Biochemist: The target is a SMODS and SLOG-associating 2TM effector domain-containing protein from Gammaproteobacteria.

Its sequence is: MSAREYGTEQAEHFKKKADHNKKESLWCFRIIMFGTLSAPLLVGLGEGVFYAKVLPSILSAVAAFCTAWLQLRKPQELWSIYRNAQRQIEVQITHFDFNVAEYAGLDEDKKNEQLALNISDLVLETNNRWTKQVPNPSNLKLD

The starting design, a 79-residue minibinder, is: HHSPPRPGETEEEQMRREDAELLAELEFYKELIKVLVLISLADLIYRVKSGASPDRIELQAPIFIQFLIAQAVIDEQVQ

Modelled complex:
């Protein structure tokens, strides 16, 4: 397997991870906004026990669960990390294809070796960023 | 994945457009939740001062707290 094939596979791998976290983030936020908007409207305008009490309580609980899920999983940050990794790999492949930057003036064996090194370093860096972000929200902003 | 491709759009252009659209939607939610928190607080204060039934106030207070928590989480995560 060539370094270019390896890089393409890793870029696709990170694209899939980014897309998964993108979908998770999107639906969590939509559910939270829907529940947060709809629950007080039902309490204020609803008639009967179901529409004024039961349904708003269920919607609020679902919104609260999605809120906690976002805090635990932080899928928006994972989406950003994986998308950035994908784009960096794609930039390296482009530089390799056009023989620019680190690949200028190298023969094909040296180009392939350099690309393999750069791709493996990006994969490792991405894994290290993931482990630092998920359990440690050191720059939490509350306002 | 989430939006249909536009005519003549490459896969990379579609991905960038979808990502930008999503980020704009998340920024809108970030600003919207701030407004909703203020409205919810004003409404809660109004209902308490106007003598609304304790039954409705007991339900509205936890919903307001959920707004505050959601605002804090969304504000942290939308950068």
């Amino acid at each position: 397997m060539s370094a270019r094939e390896y890089g393409t596979e890793q870029a696709e791998h990170f694209k899939k991870k980014a897309d998964h976290n993108k979908k998770e983030s999107l639906w969590c936020f939509r559910i939270i906004m829907f529940g947060t908007l709809s629950a007080p409207l039902l309490v204020g305008l609803g008639e009967g026990v179901f529409y004024a009490k039961v349904l708003p309580s269920i919607l609020s609980a679902v919104a609260a669960f999605c809120t906690a899920w976002l805090q635990l999983r932080k899928p928006q940050e994972l989406w950003s990390i994986y998308r950035n990794a994908q784009r960096q790999i794609e930039v390296q492949i482009t530089h390799f294809d056009f023989n620019v930057a680190e690949y200028a003036g190298l023969d094909e064996d040296k180009k392939n070796e350099q690309l393999a090194l750069n791709i493996s370093d990006l994969v490792l860096e991405t894994n290290n960023r993931w482990t630092k972000q998920v359990p440690n929200p050191s720059n939490l902003k509350l306002d | 994945h989430h939006s249909p491709p536009r005519p003549g759009e490459t896969e990379e252009e579609q991905m960038r457009r979808e990502d930008a659209e999503l980020l704009a939607e998340l920024e809108f939610y970030k600003e919207l939740i701030k407004v909703l928190v203020l409205i919810s607080l004003a409404d809660l204060i109004y209902r308490v001062k106007s003598g609304a039934s304790p039954d409705r106030i007991e339900l509205q207070a936890p919903i307001f707290i959920q707004f505050l928590i959601a605002q804090a989480v969304i504000d942290e995560q939308v950068q």

What is the site like?

Structural biologist: It is mostly helical. A largely nonpolar stretch of the target, including F29, M33, L37, P40 and V43, lies beside a more polar patch where K22, Q76, R83 and R87 accompany W79. The binder lays two helices across this surface. All the structures and effects on binding I describe are computed, reflecting a prediction of the interface rather than a measurement.

Biochemist: The first round makes E18D and Q66Y in the binder. What happens?

Structural biologist: The pair is predicted to be damaging. Position 18, in helix 1, only grazes target K22 with either acid. In helix 2, Y66 keeps the glutamine's contact with target A64 and hydrogen bond to T67, and adds a bond to the A63 backbone. However, binder I63 loses target A39, so the ring may disturb nearby packing. The start remains the parent sequence, on which the next edits are made.

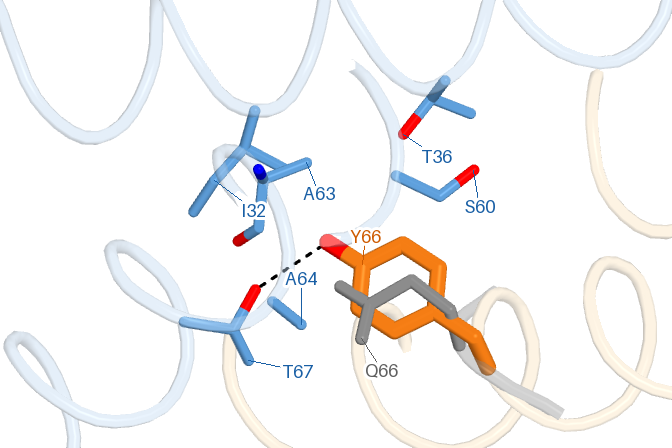
Q66Y near target A63, A64 and T67, with the old side chain gray, the new one orange and target residues blue. These views use one predicted model apiece and draw its polar contacts as dashes; the text counts only contacts that most of the models share.

Biochemist: What about E18D with D19I?

Structural biologist: The modelled interaction gets much weaker, and both are dropped. Binder D19 forms salt bridges with target K22 and R83 and rests against W79. Isoleucine cannot pair with those charges, a likely cause, although the variant cannot be placed reliably enough to read its contacts.

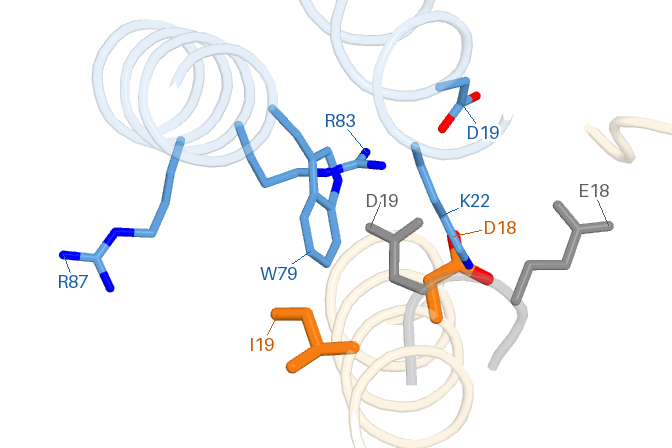
D19I and E18D with target K22, W79, R83 and R87.

Biochemist: And H2E with E76Q?

Structural biologist: They are predicted to be neutral and are not kept. Binder H2, in a loop, touches target K23 and L26, whereas glutamate finds no lasting partner. In helix 2, Q76 gives up a salt bridge to target K74. These contacts near the binder's ends appear dispensable.

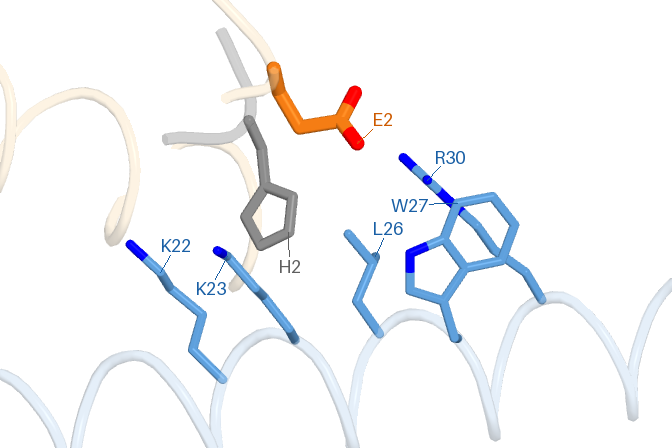
H2E with target K23, L26 and R30.

Biochemist: What does A72Y do alone?

Structural biologist: It is predicted to be tolerated, without gain. Neither alanine nor tyrosine at this helix 2 position steadily contacts the target, so the added bulk seems to go unused. The parent sequence stays.

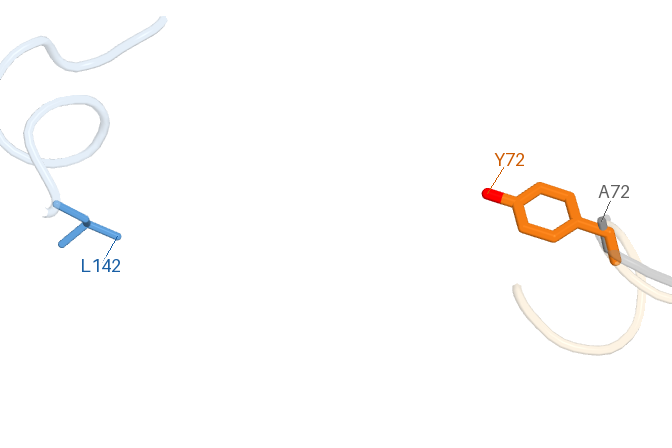
A72Y with target L142.

Biochemist: How does L22Y fare?

Structural biologist: It is predicted to be strongly beneficial and enters the parent sequence. The helix 1 leucine lies against target K22, L26 and W79. Tyrosine keeps those neighbours and also reaches target S25 and Q76, hydrogen bonding to both. The pocket seems to suit a ring for its nonpolar walls and a hydroxyl for its polar end. Binder L26 also gains contact with target Q76.

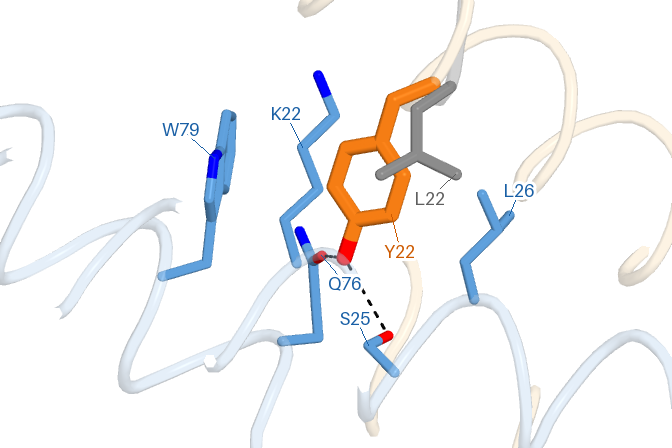
L22Y among target K22, S25, L26, Q76 and W79.

Biochemist: Next come D43V and R47L, both in helix 1.

Structural biologist: The modelled interaction gets stronger, and both are carried forward. Binder D43 has no steady partner, while valine settles against target P40. Position 47 only skims the target, at G44 before and at V43 and G44 afterwards. Binder S40 and Q60 also gain contact with P40. Removing charges beside a nonpolar surface plausibly helps, though the credit belongs to the pair.

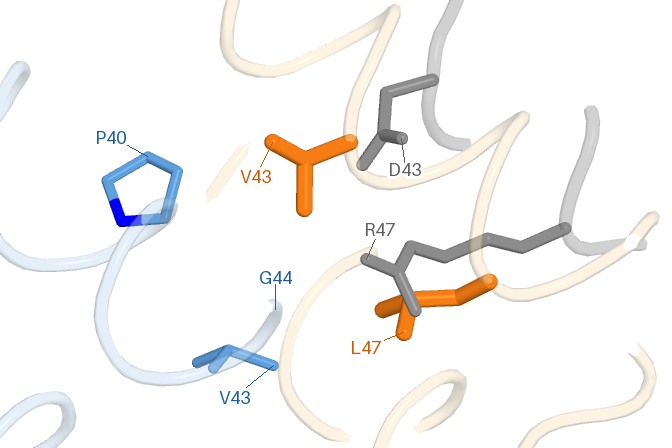
D43V and R47L with target P40, V43 and G44.

Biochemist: What follows from L36G with I63R?

Structural biologist: The combination is predicted to be neutral, leaving the parent sequence unchanged. Glycine surrenders most of the leucine's packing against target M33, T36 and L37. Arginine at 63 leaves target A39 but reaches P56 and hydrogen bonds to S57 and S60. A loss and a gain may be cancelling.

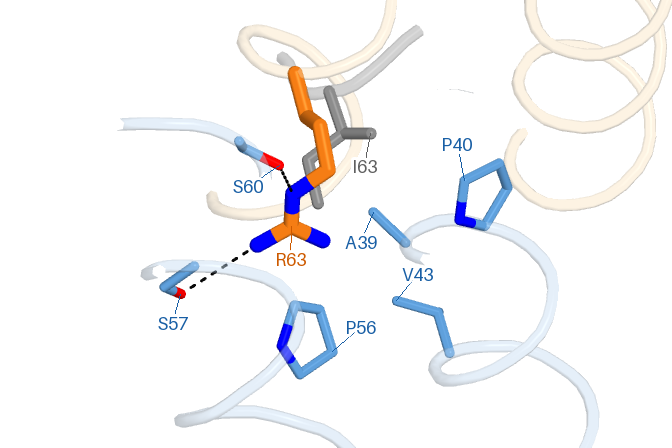
I63R with target A39, P56, S57 and S60.

Biochemist: And M15Q by itself?

Structural biologist: It is predicted to be tolerated, but is not adopted. The helix 1 methionine leans on target R83 and Q86. Glutamine still meets R83 and hydrogen bonds to Q86, apparently an even trade of packing for polar contact.

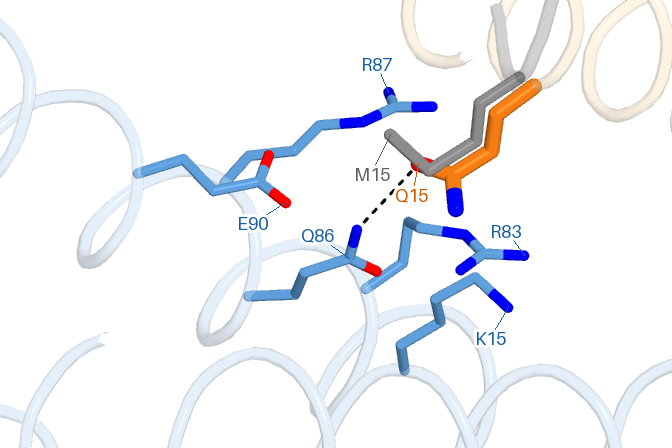
M15Q with target R83, Q86 and R87.

Biochemist: Suppose the edit there is M15E, together with F67A?

Structural biologist: That is predicted to be advantageous, and both join the parent sequence. E15 forms salt bridges with target R83 and R87 and a hydrogen bond to Q86, despite the nearby negative charge of target D19. In helix 2, alanine gives up the phenylalanine's contacts with target G35, A39 and P40, and just brushes T36. Charge pairing could help, as could relief from a bulky ring, but this round cannot separate them.

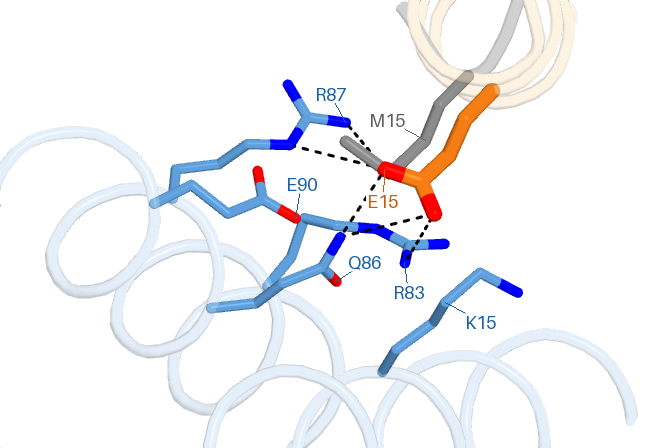
M15E with target R83, Q86, R87 and E90.

Biochemist: What is the effect of I39Y?

Structural biologist: The modelled interaction holds level, so I39 stays. This helix 1 isoleucine hardly reaches target L37 and L41. Tyrosine hydrogen bonds to their backbones and lies against L37 and P40, but binder S40 loses target P40 and binder I63 loses target S60, perhaps offsetting the gain.

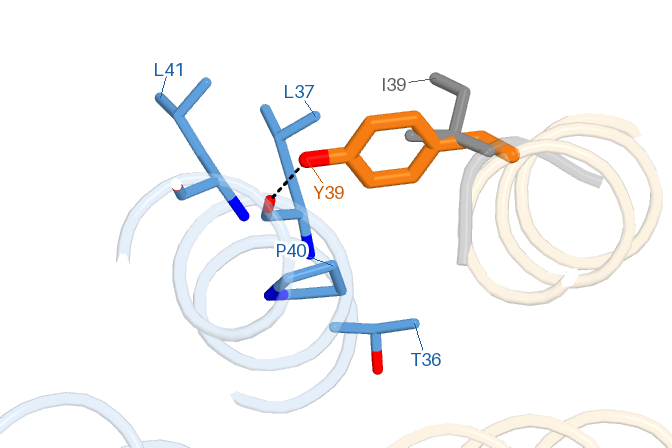
I39Y with target L37, P40 and L41.

Biochemist: And V73T, in helix 2?

Structural biologist: It is predicted to be neutral and is set aside. Threonine has nearly the shape of valine and keeps its contacts with target T67 and Q71. It adds a hydrogen bond to Q71, which may do little more than replace one to water.

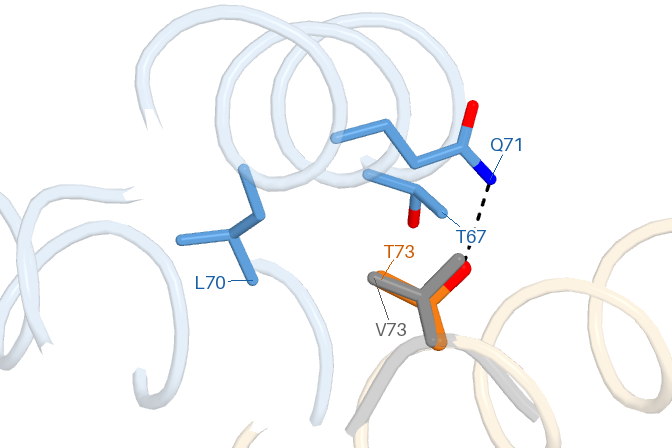
V73T with target T67, L70 and Q71.

Biochemist: How do Q66R and I74R do together?

Structural biologist: They are predicted to be deleterious and are discarded. In the parent sequence, Q66 now hydrogen bonds to target T36; arginine bonds to S60 instead, still touching A64. R74 keeps the isoleucine's contact with target F29, but binder V78 loses F29, and binder Q77 shifts its packing from L70 to F29. The long, charged side chains may unsettle helix 2, though neither can be blamed alone.

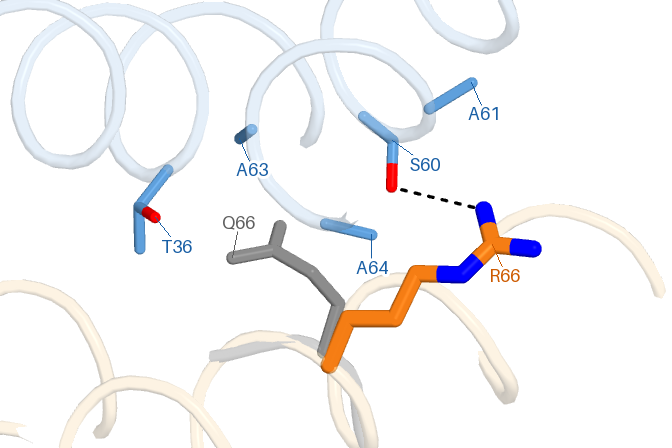
Q66R with target T36, S60 and A64.

Biochemist: What about R56L with Q66S?

Structural biologist: These are predicted to be tolerated, and the parent sequence stands. In helix 2, R56 hydrogen bonds to the target backbone at V43 and G46, while leucine instead nestles against V43 and K53. Serine at 66 loses target T36 and A64 and only grazes S60, suggesting that the glutamine's contacts are not essential.

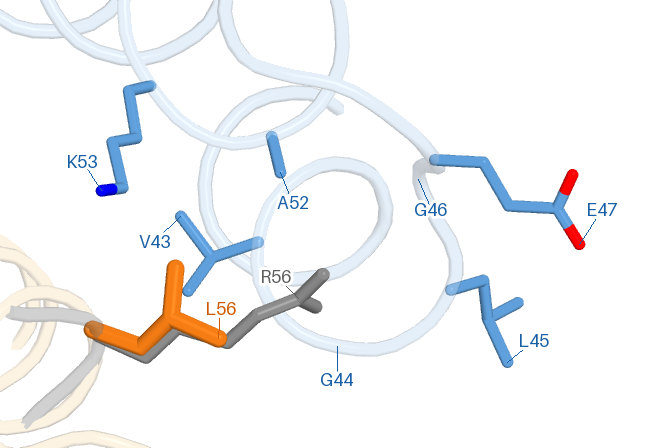
R56L with target V43, G46 and K53.

Biochemist: And Q60L with Q77V?

Structural biologist: The modelled interaction is about as strong as before, so neither is kept. Both side chains at binder position 60 rest on target P40. Valine at 77 exchanges packing and a backbone hydrogen bond at target L70 for contacts with target F29 and Q76, seemingly of similar worth.

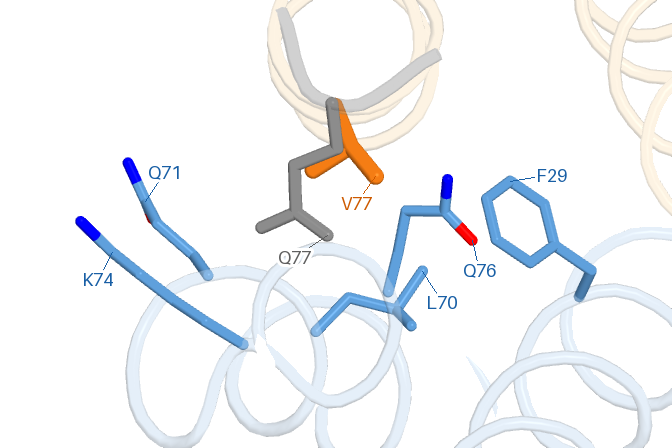
Q77V with target F29, L70 and Q76.

Biochemist: What comes of R16K and A70E?

Structural biologist: They are predicted to be neutral and are not retained. Lysine, like arginine, keeps a positive side chain against target R87. A70 scarcely reaches the target, whereas glutamate contacts I32, T36 and T67 and hydrogen bonds to T36. Binder I63 loses target S60, but the contacts do not clearly explain the lack of gain.

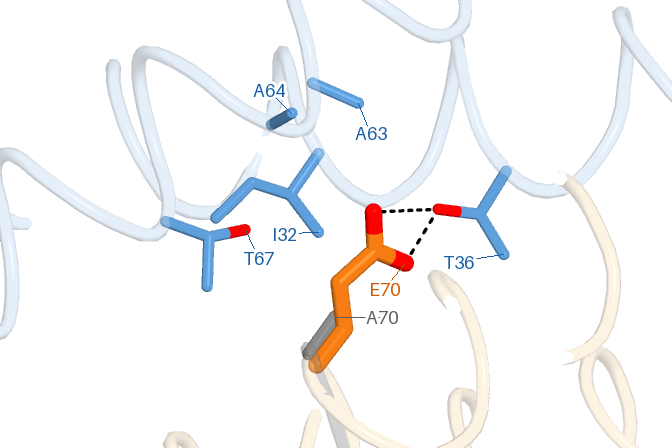
A70E with target I32, T36 and T67.

Biochemist: How about E15Q with P62A?

Structural biologist: This pair is predicted to be tolerated, without displacing the parent sequence. Q15 loses the salt bridges but still lies against target R83 and hydrogen bonds to Q86 and R87. Position 62, in helix 2, has no steady target contact either way. Unless P62A compensates, position 15 does not need a negative charge, which cautions against crediting the earlier gain to salt bridges alone.

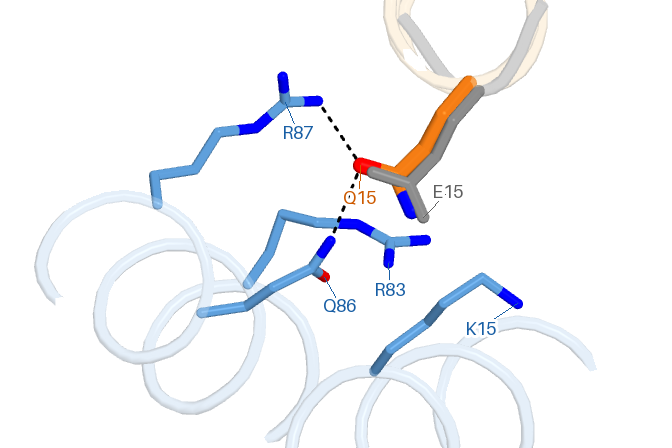
E15Q with target R83, Q86 and R87.

Biochemist: And the binder edits V43I and I69Q?

Structural biologist: The modelled interaction hardly changes, and neither is taken up. Isoleucine keeps the valine's contact with target P40 and extends to L41, while position 69 only brushes target T67 in both forms. Either branched nonpolar residue seems to suit position 43.

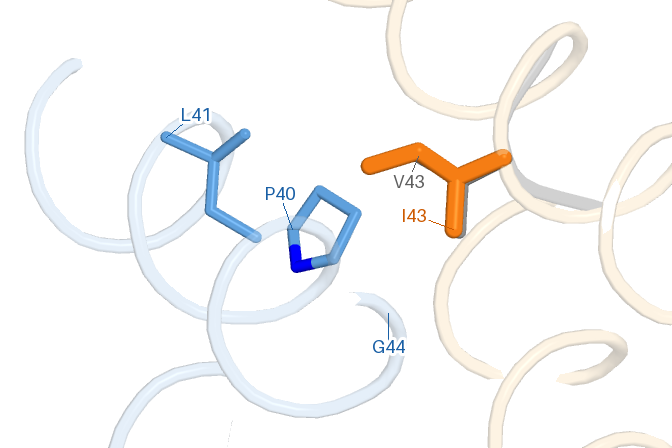
V43I with target P40, L41 and G44.

Biochemist: Which design comes out best overall?

Structural biologist: The one carrying M15E, L22Y, D43V, R47L and F67A. Its modelled interaction is much stronger than that of the start, and its interface is predicted with confidence.

Its sequence is: HHSPPRPGETEEEQERREDAEYLAELEFYKELIKVLVLISLAVLIYLVKSGASPDRIELQAPIFIQALIAQAVIDEQVQ

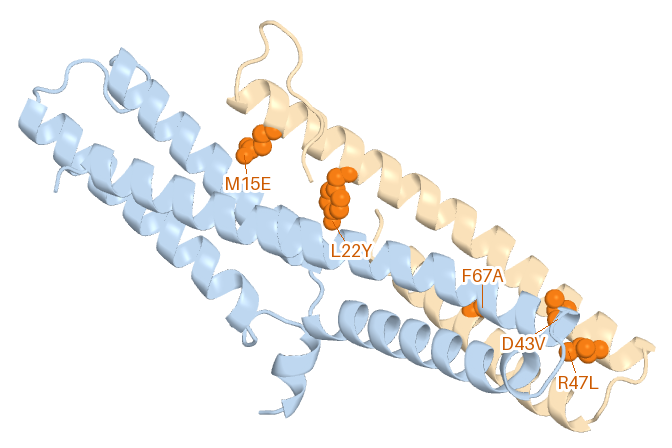
The whole final complex, with the target pale blue, the binder pale orange and side chains that differ from the start as orange spheres.

Biochemist: So what does this target want from a binder?

Structural biologist: Most clearly, the predictions favor tyrosine at binder position 22, fitting against target K22, L26 and W79 while bonding to S25 and Q76. Nearby, they favor keeping binder D19 opposite the target's K22, R83 and R87, with glutamate or glutamine acceptable at 15.

Along the nonpolar stretch, binder Y29, L32, I33 and L36 cover target M33, while binder L59 and I63 meet target V43 and P40, respectively. Here the predictions favor valine or isoleucine at 43 together with leucine at 47, and alanine suffices at 67, at least alongside the edit at 15.

They argue against isoleucine at 19, tyrosine or arginine at 66, and arginine at 74, although each appears only in paired edits. Extra hydrogen bonds, such as those at 39, 70 and 73, do not guarantee a predicted gain. The largest improvement comes from a side chain that keeps its existing packing while reaching new polar partners.